A histidine on one of the target's helices sits in the middle of our binding site. To one side of it lie a proline and an isoleucine, and nearby stands a group of arginines. The target is an archaeal UPF0033 domain-containing protein, and facing it is a helical minibinder of 93 residues.

Here is the target's sequence: MGGVELRTRIVRSPRRRIQPCSHVGIDVVDIRIDLTGHLCPIPVHETRRAMEAHSPGAVIEIFSDDPESLHDIPALCERRKAECKHELLENGIILFRIVIPHD

And here is the binder we start from: SRRRLIERYRRRFVRMVHKYLGDDASDKQLEDIFDTLVDQVAVYSAEKLYEMASALILYYVSPPMKRRYARKLKENRDKFVKFFEELKRELLQ

This is the structural model for those sequences.
Amino acid sequence: MGGVELRTRIVRSPRRRIQPCSHVGIDVVDIRIDLTGHLCPIPVHETRRAMEAHSPGAVIEIFSDDPESLHDIPALCERRKAECKHELLENGIILFRIVIPHD
Amino acid sequence: SRRRLIERYRRRFVRMVHKYLGDDASDKQLEDIFDTLVDQVAVYSAEKLYEMASALILYYVSPPMKRRYARKLKENRDKFVKFFEELKRELLQ
Repeated sequence: MGGVELRTRIVRSPRRRIQPCSHVGIDVVDIRIDLTGHLCPIPVHETRRAMEAHSPGAVIEIFSDDPESLHDIPALCERRKAECKHELLENGIILFRIVIPHD
Repeated sequence: SRRRLIERYRRRFVRMVHKYLGDDASDKQLEDIFDTLVDQVAVYSAEKLYEMASALILYYVSPPMKRRYARKLKENRDKFVKFFEELKRELLQ
């Protein structure tokens, strides 16, 4: 009823081949969460919950179309010492890729 | 300690929501809301934290109860704003 269900999707290169160092680690996403359609503070709230639910080293992808996410999600990640990168996609959608820190 | 202080205010937040608004949101949901707000405590004013709390509470409350909760949030705004003012004062000193 409330919240967004968590989903895991593994994204692989179309020409998937075993490249020991370059393709496997980059293409593995432990969970992908679609938060488009939600406004502040819902995207940062669900992102925090996802980070708390996953182990160190996990890779989380967040999709948001709320412009305030560009501030809120990186700020959350900085406070949690989590690596956070983002990419602007079509239709105002923002993709955040977060790596849960060890320790 | 800081951890003990946060835990005390978390319990108090949960009790305030149940007392003034109702029981439609679970303790776990309310604890998660509080923890999000603590992460933002230095960034936003007490009034903004109340607005964020309101939006997150309504996010979890079932559709038939949303109008009632919205009314009760407005009626008790001062209590929640004072709670966040106190929380900010205790955590940011």

Every structure here, and every gain, loss or tie, is computed rather than measured.

At the outset, binder Thr36 and Tyr60 hydrogen-bond to that histidine, His45. From the binder's third helix, Met52, Ala55 and Leu56 gather around target Pro41. On its second helix, Asp32 pairs with target Arg48 and Arg49, and Asp39 with target Arg80. We compare each new design with the best so far, the working design.

We begin on the second helix with Q40R, which ranks worse. The glutamine only grazes target Val44 and Arg79, whereas arginine forms a salt bridge with target Asp72. However, the hydrogen bonds from binder Tyr44 to Asp72 and from binder Asp39 to Arg79 disappear. The new ion pair may not repay those losses, and we keep the glutamine.

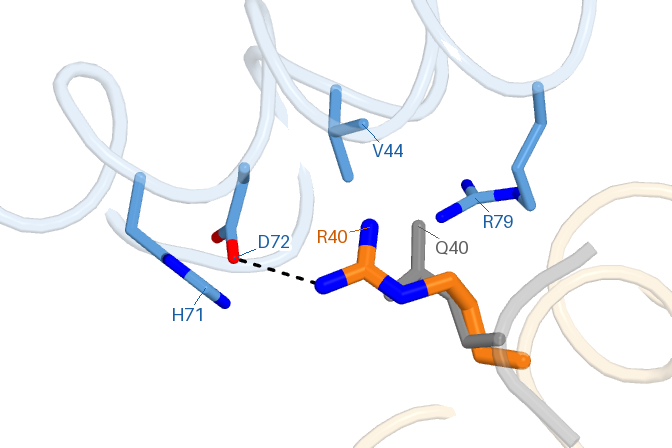
Q40R beside target Val44, His71, Asp72 and Arg79, with the old side chain gray, the new one orange and the target's residues blue. Throughout, dashed lines are the polar contacts of just the one model drawn; the description keeps to bonds found in a majority of the models.

On the third helix, L56F is computed to be strongly unfavorable. Leucine nestles against target Pro41, Ile42 and His45. With phenylalanine there is no reliable model of the complex, so we can only infer that a rigid ring fits this space poorly.

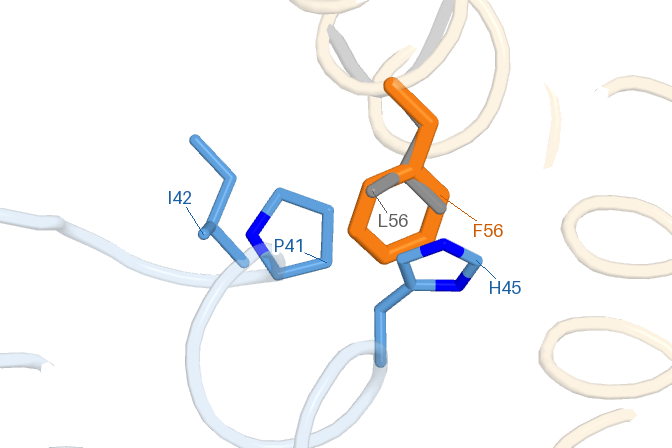
L56F laid onto the earlier design's pose, with target Pro41, Ile42 and His45.

Back on the second helix, V43A ranks about the same. Valine brushes target His71 and Arg79, and alanine makes no lasting contact with the target. There seems to be little to lose here. As with every tie, the working design stays as it is.

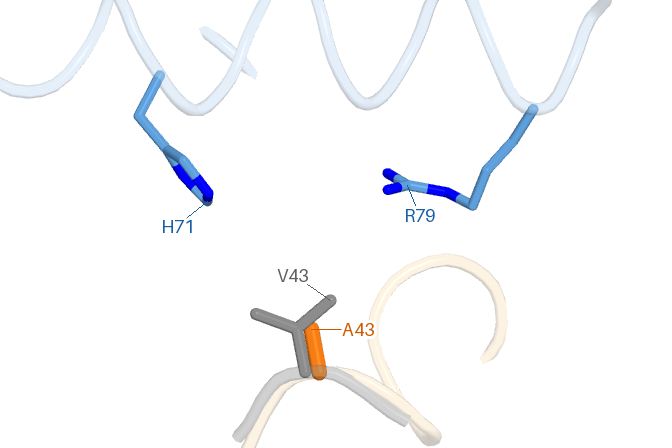
V43A with target His71 and Arg79.

Now take R2E, on the first helix. It is a better predicted binder. The original arginine has no stable partner on the target, but glutamate forms a salt bridge with target Arg79. Binder Asp35 also settles against target Arg48, and binder Asp39 against target Leu76 and Arg79, although the same hydrogen bonds lost with Q40R are lost here too. Reversing a positive charge plausibly suits this arginine-rich surface. We carry R2E forward.

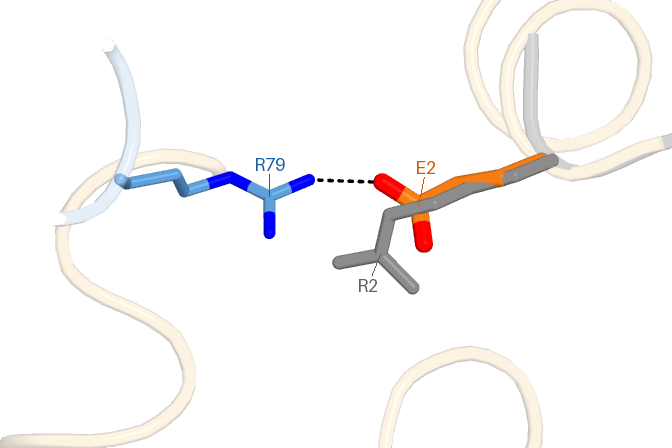
R2E and target Arg79, with the old binder laid onto the new pose.

With L56Y, the design ranks far worse. In the working design, leucine rests on target Pro41 and His45, while the tyrosine variant cannot be placed on the target with any certainty. As with phenylalanine, aromatic bulk is the likely difficulty.

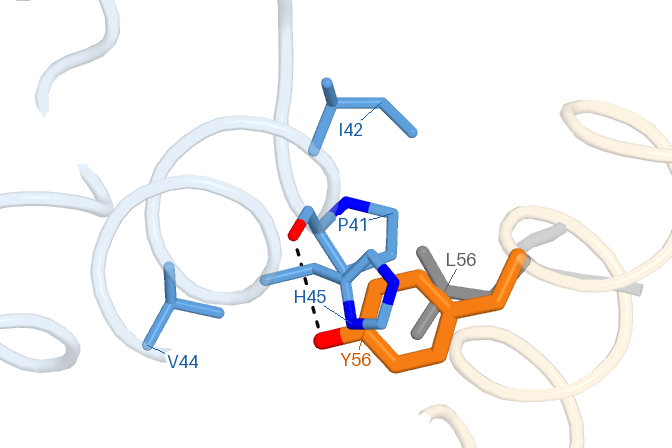
L56Y among target Pro41, Ile42, Val44 and His45.

Returning to binder position 40, Q40M is computed to be favorable. The glutamine by now lies against target Asp72 and hydrogen-bonds to its backbone. Methionine gives up that bond, stays against Asp72 and reaches target Leu76. Meanwhile, binder Tyr44 trades its packing against Asp72 for a hydrogen bond. A flexible, nonpolar side chain is a natural partner for leucine, which may explain why methionine fares differently from arginine. The working design becomes R2E+Q40M.

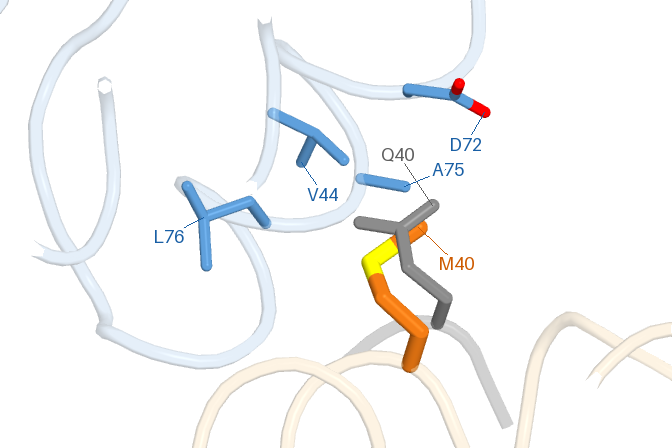
Q40M with target Val44, Asp72, Ala75 and Leu76.

A55Q, on the third helix, is computed to be neutral. Both alanine and glutamine lean on target Pro41, so the longer, polar side chain finds no new partner. Binder Tyr44 picks up packing against target Asp72, to no evident effect.

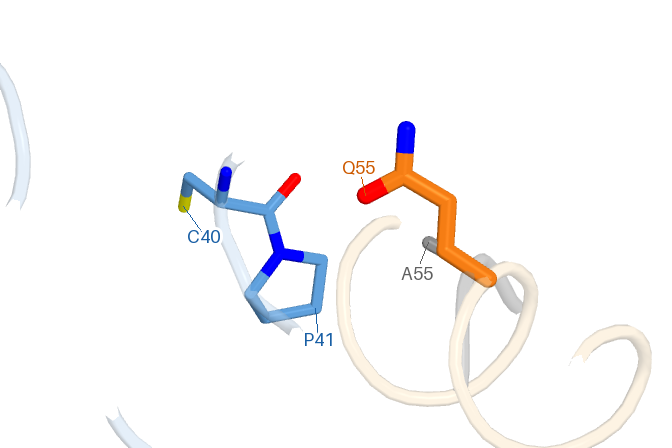
A55Q beside target Cys40 and Pro41.

What about T36D, in the middle of the second helix? It is a much poorer predicted binder. Locally, that is surprising: aspartate keeps threonine's hydrogen bond and packing with target His45, and adds a salt bridge to target Arg48. Elsewhere, though, binder Glu2 loses its bridge to target Arg79, and binder Asp35 and Asp39 lose their packing against target Arg48 and Leu76, respectively. There may also be a price for stripping water from a charged group so central to the interface.

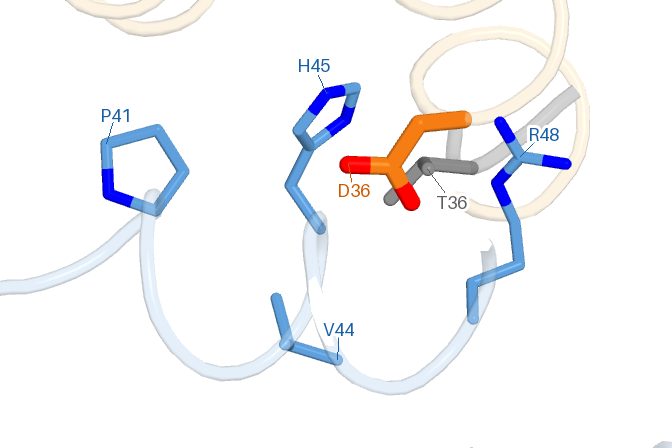
T36D with target Pro41, Val44, His45 and Arg48.

At the same position, T36F ranks worse. The ring spreads across target Val44, His45 and Arg48, and binder Met40 and Val43 gain contact with target Ala75. But the hydrogen bond to His45 goes, along with the same Glu2, Asp35 and Asp39 contacts that T36D loses. The added packing apparently falls short of compensating, so threonine stays.

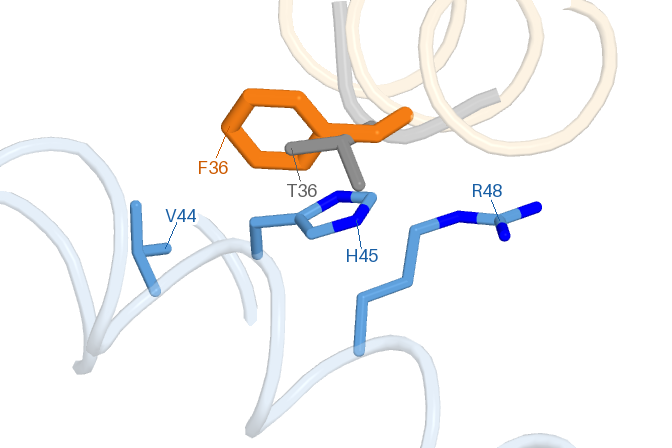
T36F against target Val44, His45 and Arg48.

Next door, D35Y leaves the ranking essentially unchanged. Aspartate both lies against target Arg48 and pairs with its charge, and tyrosine retains only the packing. Binder Tyr44 gains a hydrogen bond to target His71. Either these changes offset each other or this salt bridge contributes little.

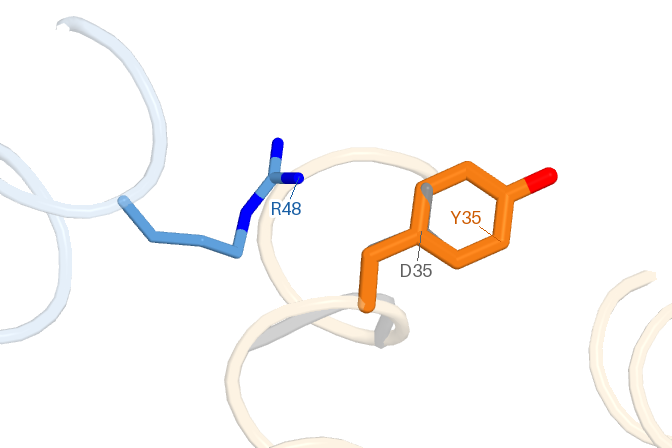
D35Y beside target Arg48.

A55F is neither a better nor a poorer predicted binder. Phenylalanine keeps alanine's contact with target Pro41 and extends to target Ile42, but binder Leu56 loses its own contact with Ile42. It looks as though one side chain simply takes over from its neighbor.

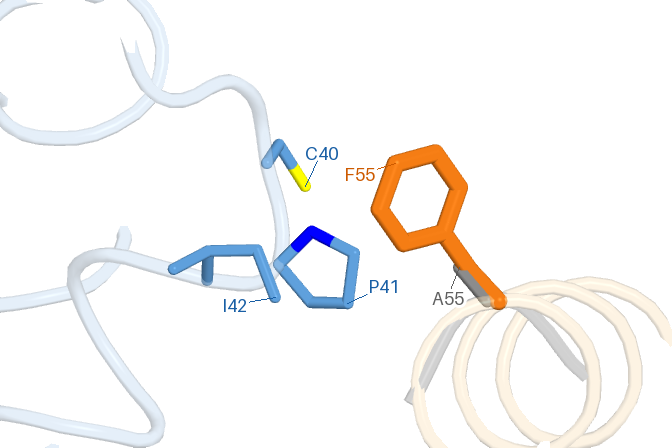
A55F with target Cys40, Pro41 and Ile42.

L56F comes up again, now on the R2E+Q40M background, and is computed to be unfavorable. This time we have a modelled interface, and the ring touches target Pro41, Ile42 and His45, just as leucine does. Those contacts don't explain the drop. Taken together, the aromatic mutations at this position suggest that leucine's smaller, branched shape is the closer fit.

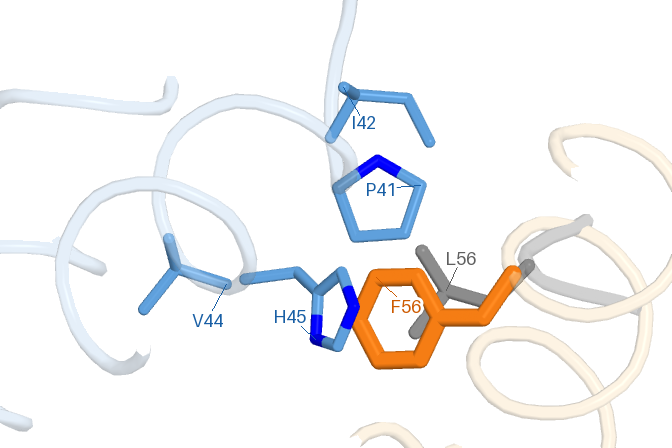
L56F among target Pro41, Ile42, Val44 and His45.

On the second helix, D32Q ranks level with the working design. Aspartate's salt bridge to target Arg49 becomes a hydrogen bond from glutamine, and the side chains remain packed together. A neutral, polar partner seems to serve this arginine about as well.

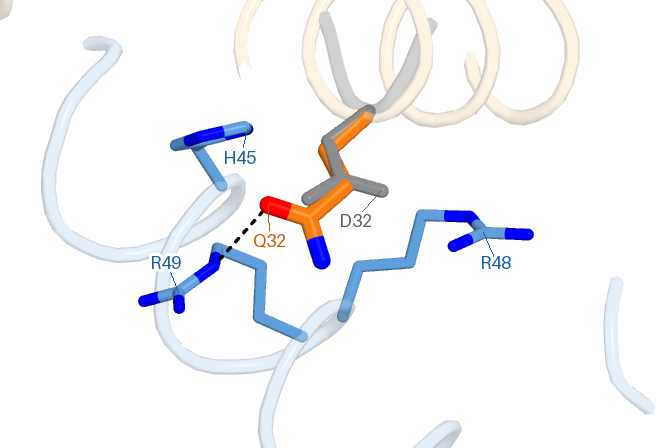
D32Q with target His45, Arg48 and Arg49.

For V43H, the computed effect is neutral. Histidine sits against target His71 and Ala75, which valine only skims, and binder Tyr44 gains contacts with target His71 and Asp72. In exchange, binder Glu2 loses its salt bridge, and binder Asp39 and Met40 stop packing against target Arg80 and Leu76, respectively. Gains and losses appear to cancel.

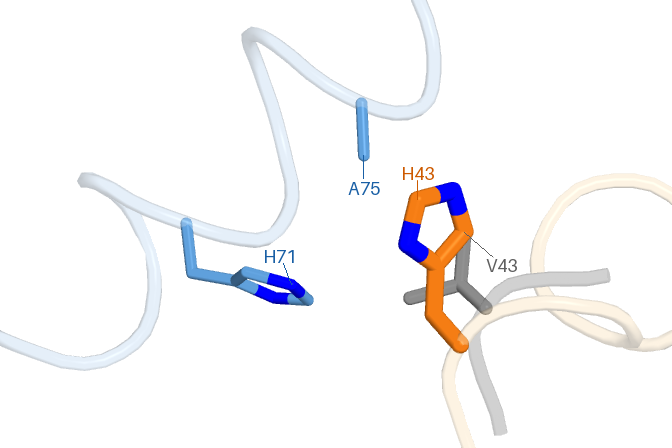
V43H beside target His71 and Ala75.

D32S gives a comparable predicted binder. Serine forfeits the salt bridge to target Arg49 and hardly reaches that residue or target His45 and Arg48. Binder Leu56 also slips off target Ile42. Together with D32Q, this suggests that the charge at binder position 32 is dispensable.

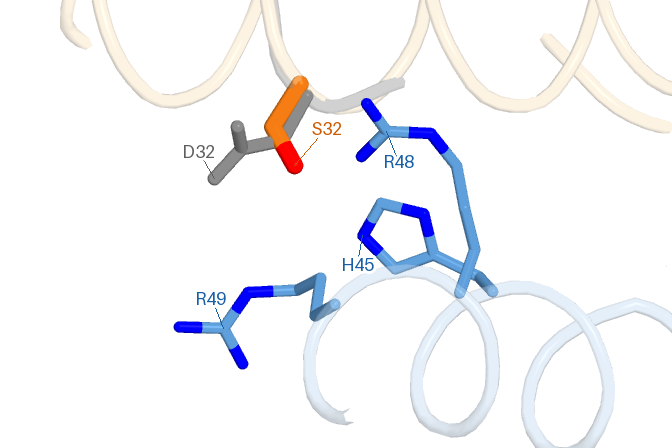
D32S with target His45, Arg48 and Arg49.

Then there is T36L, which ranks about the same. Leucine cannot make threonine's hydrogen bond to target His45, but it covers target Val44, His45 and Arg48. The binder also loses the Glu2 salt bridge and some packing by Asp35 and Tyr44. Notice what this tells us: losing that hydrogen bond or that salt bridge need not lower the ranking. The earlier results at position 36 may therefore owe more to aspartate's charge and phenylalanine's bulk.

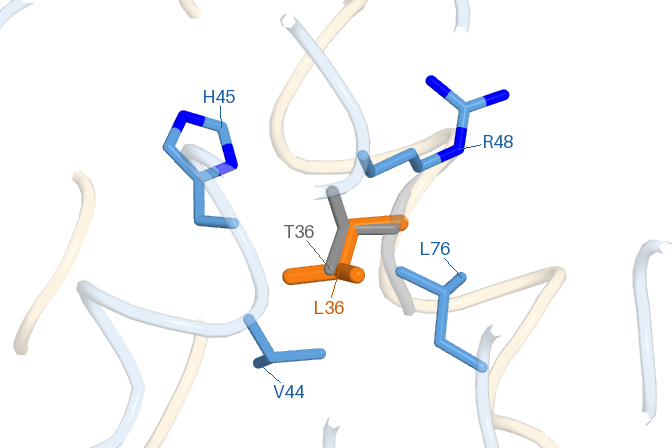
T36L with target Val44, His45, Arg48 and Leu76.

M40S is a poorer predicted binder. Methionine spans target Asp72 and Leu76, while the short serine merely grazes target Arg79. Binder Asp32 gains a backbone hydrogen bond with target Arg48, but the binder loses the Glu2 salt bridge and some packing by Asp39 and Tyr44. This supports the idea that position 40 benefits from nonpolar reach, and we keep methionine.

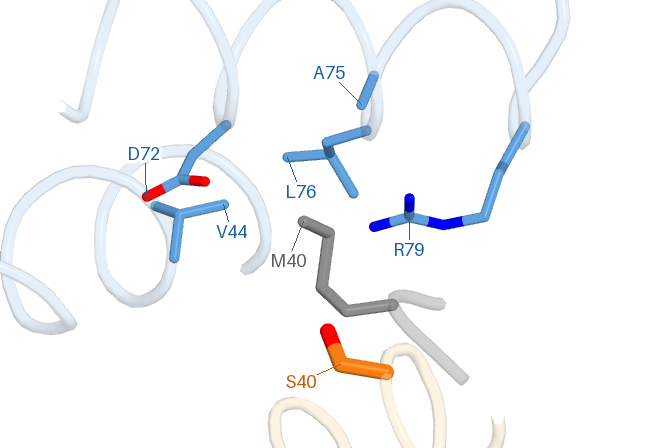
M40S with target Val44, Asp72, Ala75, Leu76 and Arg79.

I33L, also on the second helix, makes no real difference to the ranking. Either isomer has only a glancing contact with target His45, and binder Tyr44 adds packing against target Asp72. Moving a branch point at the fringe of the interface seems to matter little.

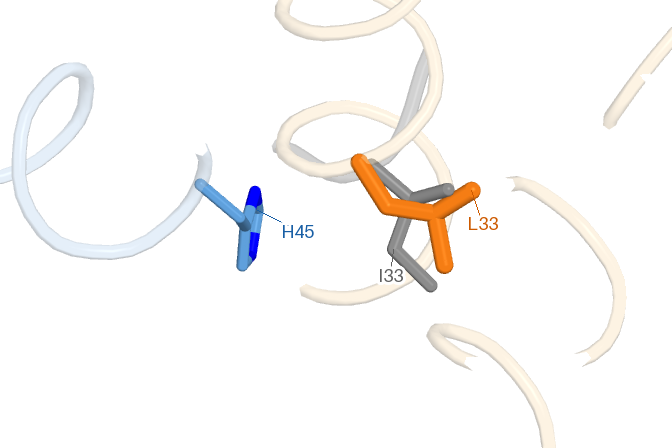
I33L beside target His45.

That leaves R2E+Q40M as the best design overall. It ranks far better than the starting design, and its interface is predicted with confidence.

Here is its sequence: SERRLIERYRRRFVRMVHKYLGDDASDKQLEDIFDTLVDMVAVYSAEKLYEMASALILYYVSPPMKRRYARKLKENRDKFVKFFEELKRELLQ

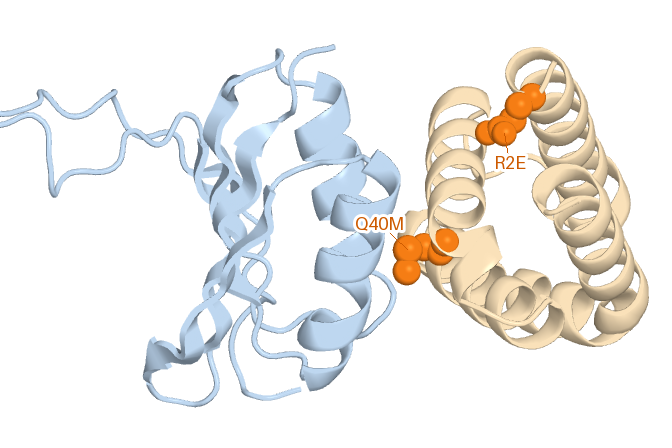
The whole final complex, with the target pale blue, the binder pale orange and the side chains changed by R2E+Q40M as orange spheres.

So what does this target want from a binder? At the center, the predictions favor an uncharged side chain of modest size at binder position 36, facing target His45 alongside binder Tyr60. Threonine and leucine both serve. Over target Pro41 and Ile42, they favor leucine at binder position 56. Binder Met52 and Tyr59 complete that patch, and binder Tyr44 meets target His71 and Asp72, though these three and Tyr60 go untested.

Toward target Leu76 and Arg79, the predictions favor a long, nonpolar side chain such as methionine at binder position 40, and glutamate at position 2. Binder Asp39, also untested, is modelled pairing with target Arg48, Arg79 and Arg80. Binder positions 32, 33, 35, 43 and 55 tolerate the mutations tried without gaining from them.

What the predictions steer us away from is an aromatic ring at binder position 56, aspartate or phenylalanine at 36, and arginine or serine at 40. Even on a surface this rich in arginines, the predicted value of a negative charge depends on where it sits.